# Substitutions in a minibinder against ACP phosphodiesterase

The target is ACP phosphodiesterase from Thermodesulfobacteriota.

Target sequence: MNFLAHLFLADITRDSLIGQLLGDFVKGSALGKYSGDIQSAILFHRKIDSYCDAHPLTRVSRNRVGPRRRRFAGVIVDVAYDHFLAQNWHCFHPEPLSAFARRVYAVLRQDPTPLPARLDSVLPKMIAHDWLAGYLDLNNIAMALDRIAGRLSRGAPFLGSIVDIREHYVGMQNDFLSFFPDLIRFSKAYSRQSAAAPSHSS

Starting binder: GEEEIERWVDESAREVEEELRENPNPPDGSVLLETFVTRDSGTYELEVTKARGRFTVEADSRSGRERTVTRRSLREALRILLAQL

Folding the sequences together gives this model.
Amino acid sequence: MNFLAHLFLADITRDSLIGQLLGDFVKGSALGKYSGDIQSAILFHRKIDSYCDAHPLTRVSRNRVGPRRRRFAGVIVDVAYDHFLAQNWHCFHPEPLSAFARRVYAVLRQDPTPLPARLDSVLPKMIAHDWLAGYLDLNNIAMALDRIAGRLSRGAPFLGSIVDIREHYVGMQNDFLSFFPDLIRFSKAYSRQSAAAPSHSS
Amino acid sequence: GEEEIERWVDESAREVEEELRENPNPPDGSVLLETFVTRDSGTYELEVTKARGRFTVEADSRSGRERTVTRRSLREALRILLAQL
């Protein structure tokens, strides 16, 4: 899943918003640099992505991506699913998407957690350009995919990957709508189990 | 399967070879390739570096899985790593 889905799941489970964002930027052993609720949220982020990767419907969506971009299918689907979450937001959250985004940005802006350089660069841009609400617009999804292509040494094969979403739009949206309730149930169950267990202290 | 792995090995190796053609003597530890690979087990960020005549291929998943392979042969390192994913 991508930024909007992780922040949505953090909100509905009362998890750390900054910790869920950190899950995309903190790799491997760097987890030990964090403690308490931040470390727990990074681990929760990883469990969410593991559940998504193993789910049969996300595999169906990845298999819709043509052979030209098949090796990127996971990233393409992750971004596509943030668009479908935005498009169907009213099915999943009582707060309007724009109000949710503003509230989340206010919390993230005030969070004192030291950030890795890449997130420290990304977060101000996310807030200034309203990426979370912007995922409603496919043109912004295309720009998000092209930003990801810019991180690659040889990004040319990834460029224009919005075509794989447009060609399979209805199928991928149906996959998402059947999948996302399962992810919500998993995330809530994981959160309840973690709340009942002794927490790690730093 | 095997055909998919060999295709990804060929694509990735050509990208590294092209990078080395454009920059023949990078400092040891320079990143020669940063890309993504999707397997049934998940999506991985893949990185290739070279130091002391050896290629290191590292893969990191969004679920926190990490794999690293170091070999003198780039194609061997890529093949072994991708087969572990």

All structures and binding effects described here are computed, and none has been measured.

Round 1. Our calculations indicate that D60F, in the binder's third strand, is neutral toward complex formation. Both the aspartate and the phenylalanine rest against target K27, so the choice between an acid and an aromatic ring seems to matter little here. The starting design remains the baseline.

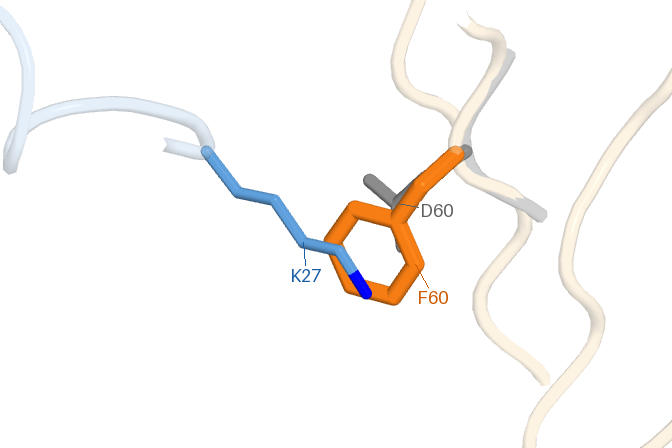
D60F beside target K27, with the old side chain in gray, the new one in orange and target residues in blue. These views use one predicted model apiece and draw its polar contacts as dashes; a bond that most other predictions lack is treated as absent in the text.

Round 2. Predicted binding by the E11Q/V37Q variant trails the baseline's by a wide margin. In the baseline, E11 on the binder's first helix forms a salt bridge with target R71, which V37 on the first strand only grazes. The variant cannot be placed reliably on the target, so its contacts are unknown and neither substitution can be singled out. Both are discarded.

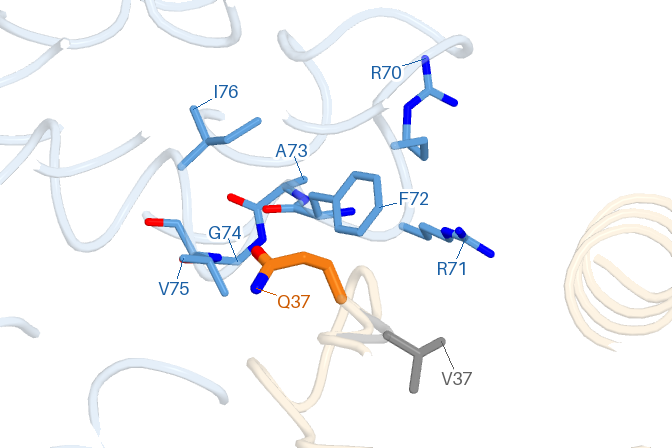
V37Q near target R70 through I76, with the variant superimposed on the earlier design's pose.

Round 3. For the L33K variant, we'd expect binding to be much weaker than the baseline's. L33, in the first strand, makes only glancing contact with target S153, and the lysine variant has no trustworthy binding position. So small a contact does not explain the loss. The leucine may support the binder's own fold, and it stays.

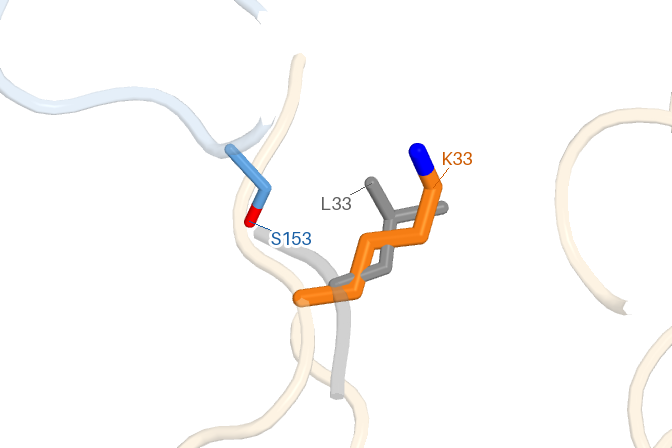
L33K and target S153.

Round 4. For binding to the target, E34K is predicted to be beneficial. Before and after, this first-strand position hydrogen bonds through its backbone to target S153, while binder D60 loses its contact with target K27. These contacts do not explain the gain, and it should not be read as evidence that the site needs a positive charge. E34K joins the baseline.

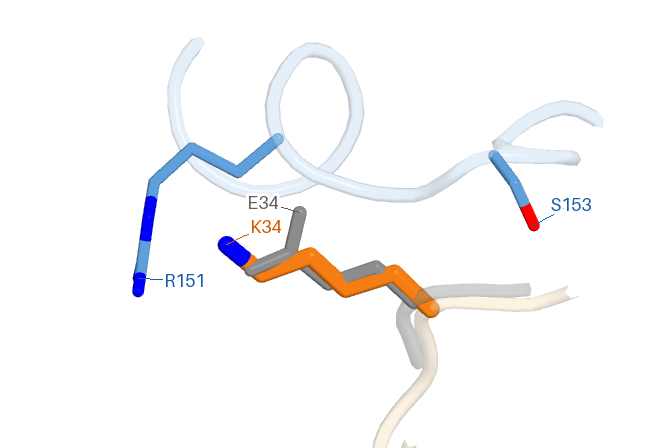
E34K with target R151 and S153.

Round 5. After R7L and E11Q, both in the first helix, the binder is predicted to show parity in affinity with the baseline. Position 7 gives up a faint contact with target P67, and position 11 trades its salt bridge to target R71 for a light touch. That bridge therefore looks dispensable, which casts suspicion on V37Q in round 2, although the baseline has since changed. Neither substitution is kept.

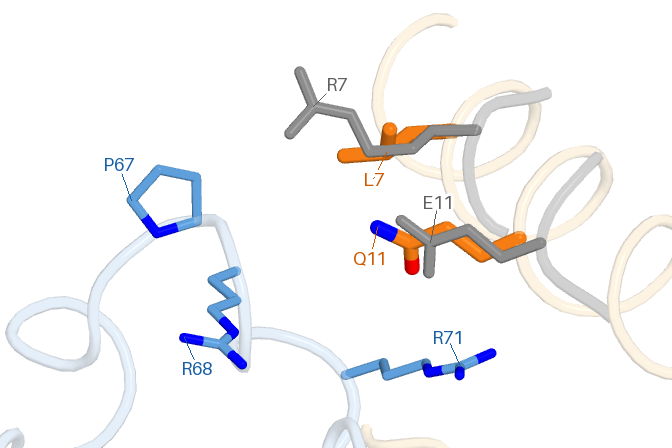
E11Q and R7L with target P67, R68 and R71.

Round 6. The W8E/L32T variant's computed affinity is lower than the baseline's. W8, in the first helix, lies against target R70 and R71, whereas glutamate finds no lasting contact. Position 32, in the first strand, skims target S153 either way, and contacts shift at binder L33 and T38. A plausible reading is that a broad ring suits these arginines better than another acid, though L32T may contribute. The baseline stands.

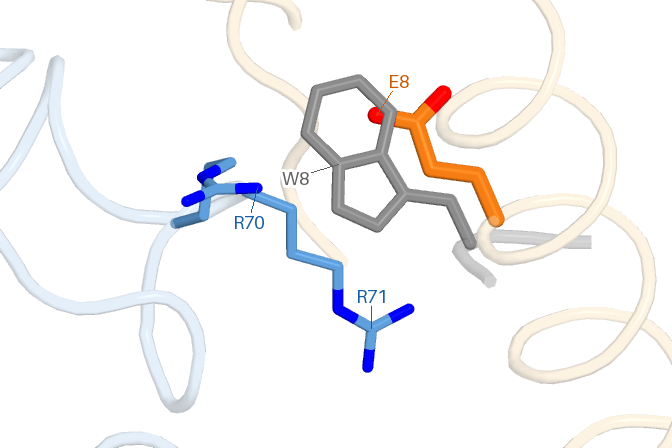
W8E with target R70 and R71.

Round 7. Our calculations indicate that S12E with L33I leaves complex formation about as favorable as before. In the first helix, position 12 exchanges a hydrogen bond to target R71 for a salt bridge to target R154. Binder E15 also switches to R154, and E11 loses its bridge to R71, so charge pairs seem mostly to be redistributed. Isoleucine 33 stays at the fringe near target S153 and R154, and its tolerance fits a need for a hydrophobic residue there. Neither substitution is adopted.

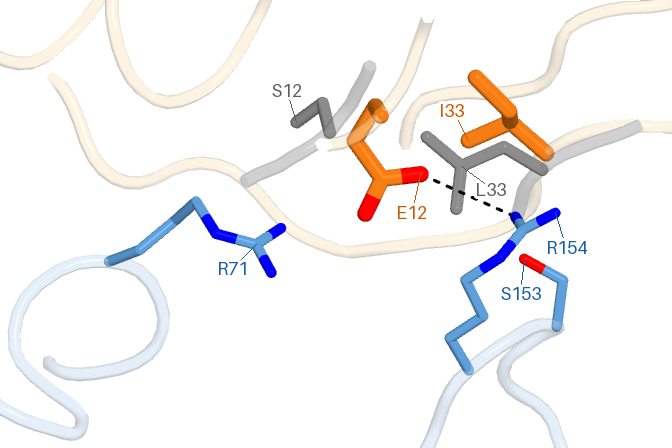
S12E and L33I with target R71, S153 and R154.

Round 8. Modelled binding by the F36W/R62W variant falls short of the baseline's. F36, in the first strand, sits in a hydrophobic patch formed by target F72, V75, I148 and L152, and tryptophan extends its reach to target R151 and F158. In a binder loop, position 62 moves from target D49 to D24 and loses its positive charge among acidic residues. Either excess bulk or the lost charge could be responsible, but touching more residues evidently does not ensure a better prediction. Both are dropped.

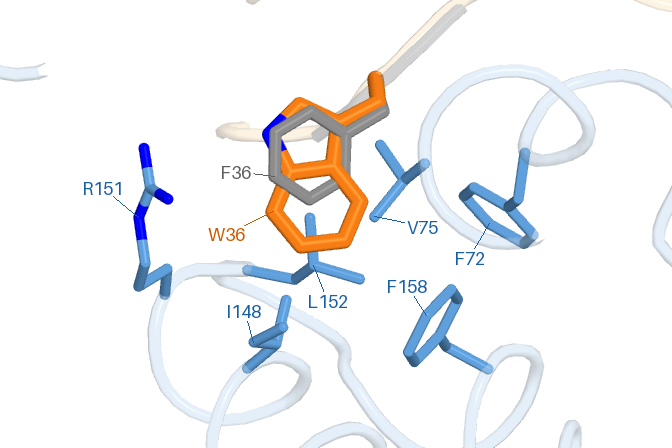
F36W among target F72, V75, I148, R151, L152 and F158.

Round 9. For the E4A/T35V variant, we'd expect far weaker binding than the baseline's. E4, in the first helix, brushes target R70, while T35, in the first strand, lightly meets target R71, F72 and L152. No dependable arrangement emerges for the variant. Valine resembles threonine in shape but lacks its hydroxyl, which might matter, yet these faint contacts cannot settle the cause. The baseline is unchanged.

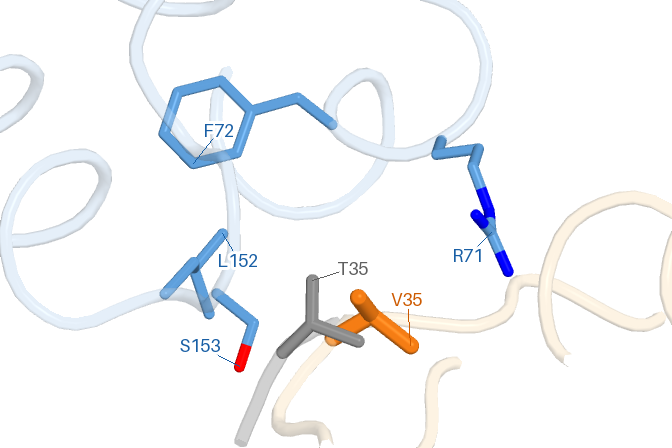
T35V near target R71, F72, L152 and S153.

Round 10. For binding to the target, K34R with E66R is predicted to be neutral. Arginine 34 keeps the hydrogen bonds to target S153, as expected of bonds made by the main chain. In the fourth strand, position 66 loses its hydrogen bond to the backbone of target G28 and merely skirts K27 and G28, suggesting that this bond contributes little. The pair is not retained.

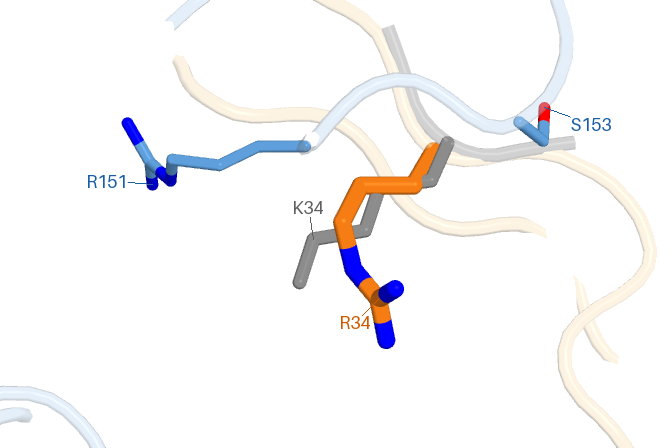
K34R with target R151 and S153.

Round 11. After W8F and F36L, the binder is expected to gain affinity over the baseline. Phenylalanine 8 preserves the contacts with target R70 and R71. Leucine 36 still nestles against target F72, V75 and L152 but no longer reaches I148. Binder V37 now leans on target R71, while T38 loses a hydrogen bond to target A73 and T43 leaves target G74. Smaller hydrophobic side chains may let the surfaces fit together better, though the credit cannot be divided. Both enter the baseline.

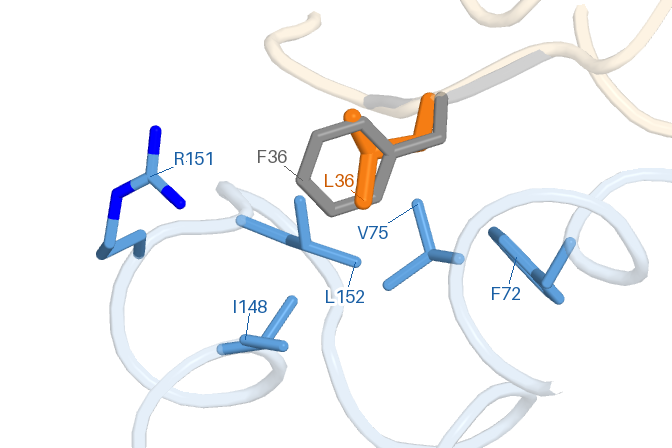
F36L among target F72, V75, I148, R151 and L152.

Round 12. The E22Q/R62Q variant's predicted affinity is far below the baseline's. In this baseline, binder R62 forms salt bridges with target D49, D53 and D78 and a hydrogen bond to the backbone of target M1. Glutamine retains only contact with D49. In the first helix, position 22 goes from a salt bridge to a hydrogen bond with target R154, and binder E18 loses its bridge there too. Weakening charge pairing at both sites probably accounts for the drop, and neither substitution is kept.

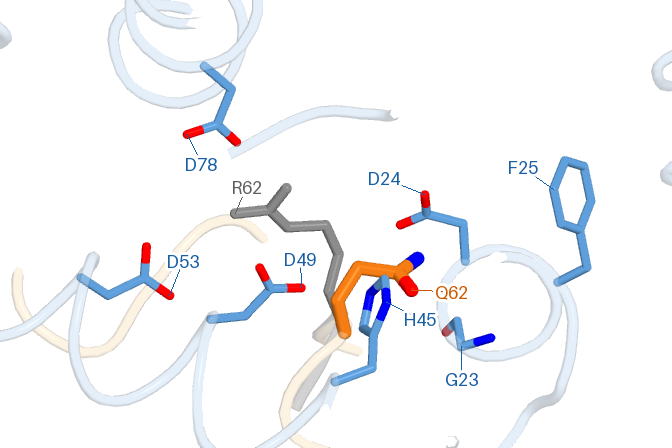
R62Q with nearby target residues including D24, D49, D53 and D78.

Round 13. Our calculations indicate that S12M with D60F favors complex formation. Where serine 12 hardly reaches target R71, methionine lies against it, and binder T35 and the backbone of L36 gain hydrogen bonds to that same residue. Position 60 stays marginal beside target K27, and binder R62 loses its bond to target M1. Since D60F alone was neutral in round 1, methionine helping to seat R71 is the likelier cause, though S12M is not tested alone. Both are carried forward.

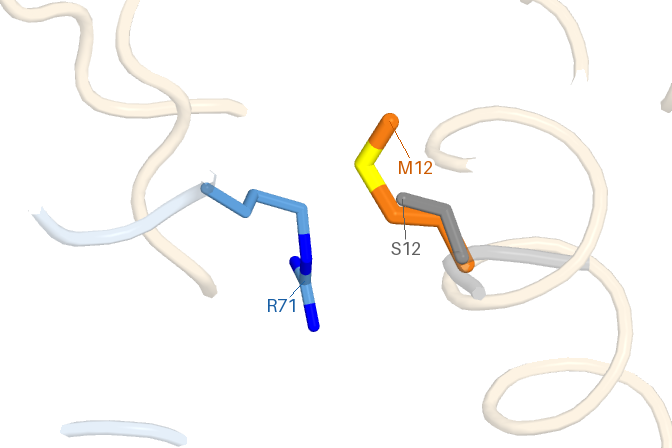
S12M and target R71.

Round 14. Predicted binding by the E19K/R62I variant trails that of the baseline. E19, in the first helix, forms a salt bridge with target R154, while lysine makes no persistent contact. Isoleucine 62 gives up contact with target D49 and the bridges to D53 and D78, only brushing target G23, D24, K27 and R46. Lost charge complementarity is again the likely explanation, at one site or both. The baseline holds.

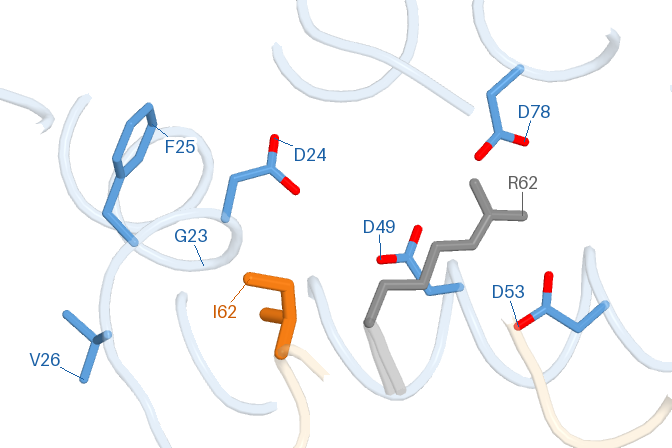
R62I with nearby target residues including G23, D24, D49, D53 and D78.

Round 15. For the E18K/L36E variant, we'd expect binding to be much weaker than the baseline's. Lysine 18, in the first helix, still touches target R154 but replaces a salt bridge with neighboring positive charges. Glutamate 36 keeps the backbone bond to target R71 and contact with F72 and V75, but loses L152. Charge repulsion and the cost of placing a carboxylate in a hydrophobic patch could each hurt. Both substitutions are discarded.

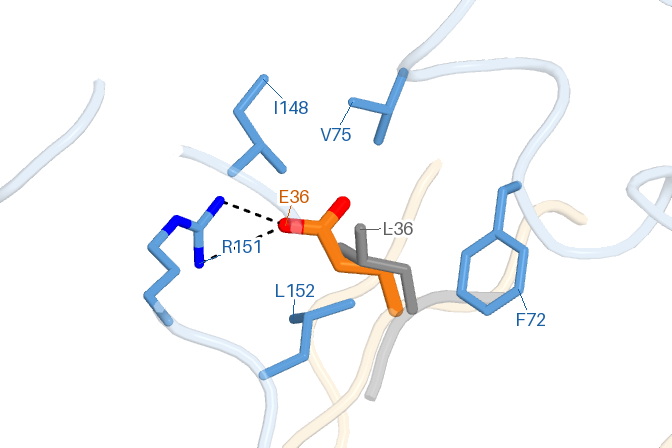
L36E among target F72, V75, I148, R151 and L152.

Round 16. For binding to the target, K34E is predicted to be neutral. It restores the starting residue, and the backbone hydrogen bonds to target S153 persist. The advantage of lysine in round 4 thus does not reappear in this baseline, so it may depend on the surrounding sequence or reflect uncertainty in the predictions. K34 stays.

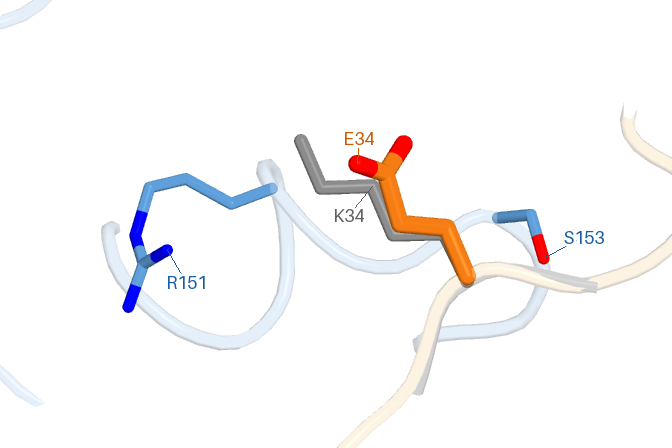
K34E with target R151 and S153.

Round 17. After E4D and E66F, the binder's expected affinity matches the baseline's. Either acid at position 4 just grazes target R70. E66 has only a fleeting contact with target G28, and phenylalanine has no consistent partner. Both positions appear peripheral, and neither substitution is taken up.

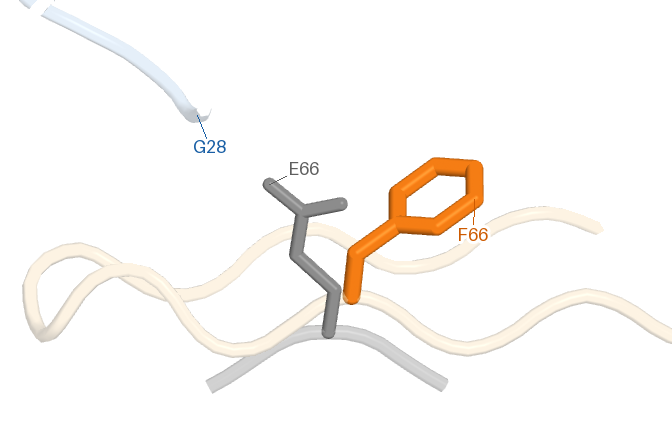
E66F near target G28.

The best design overall is the baseline from round 13, which carries W8F, S12M, E34K, F36L and D60F. It is predicted to bind far better than the starting design, and its interface is modelled with confidence.

Final binder: GEEEIERFVDEMAREVEEELRENPNPPDGSVLLKTLVTRDSGTYELEVTKARGRFTVEAFSRSGRERTVTRRSLREALRILLAQL

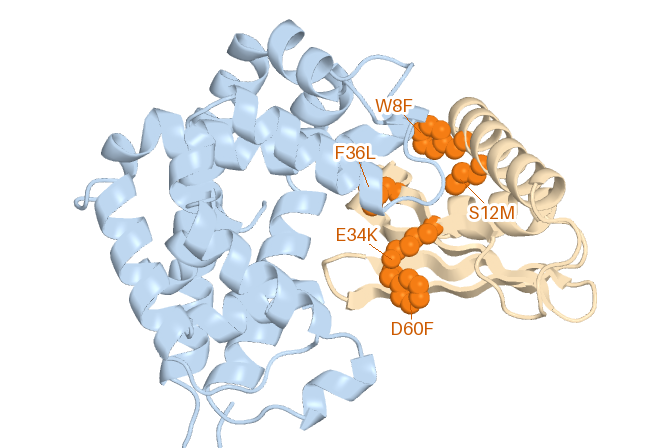
The final complex, with the target in pale blue, the binder in pale orange and the side chains that differ from the start as orange spheres.

The predictions favor a binder whose first strand runs along the target, hydrogen bonding to S153 through the backbone of position 34 and to R71 through T35, L36 and T38. Position 36 needs a hydrophobic side chain for target F72, V75 and L152, with leucine in the best design. Phenylalanine at 8 and methionine at 12 give target R71 nonpolar surfaces to rest on. These preferences at 8, 12 and 36 are inferred from paired substitutions.

Around that center, the predictions favor complementary charges: glutamates at binder positions 18, 19 and 22 facing target R154, and arginine at binder position 62 facing target D49, D53 and D78. Every variant that replaces one of these does worse, though each also carries a second substitution. Binder E15 and E45 add salt bridges to target R71 and R151 but are untested. Positions 7, 11, 60 and 66 appear tolerant, as does the side chain at 34.

The predictions argue most directly against lysine at binder position 33, where leucine or isoleucine serves. With less certainty, they discourage glutamate at 8 or 36, tryptophan at 36, lysine facing target R154 and any uncharged replacement at 62. Binder T35 and V37 are also best preserved, since variants that alter them lose a reliable predicted fit even though their contacts look slight beforehand.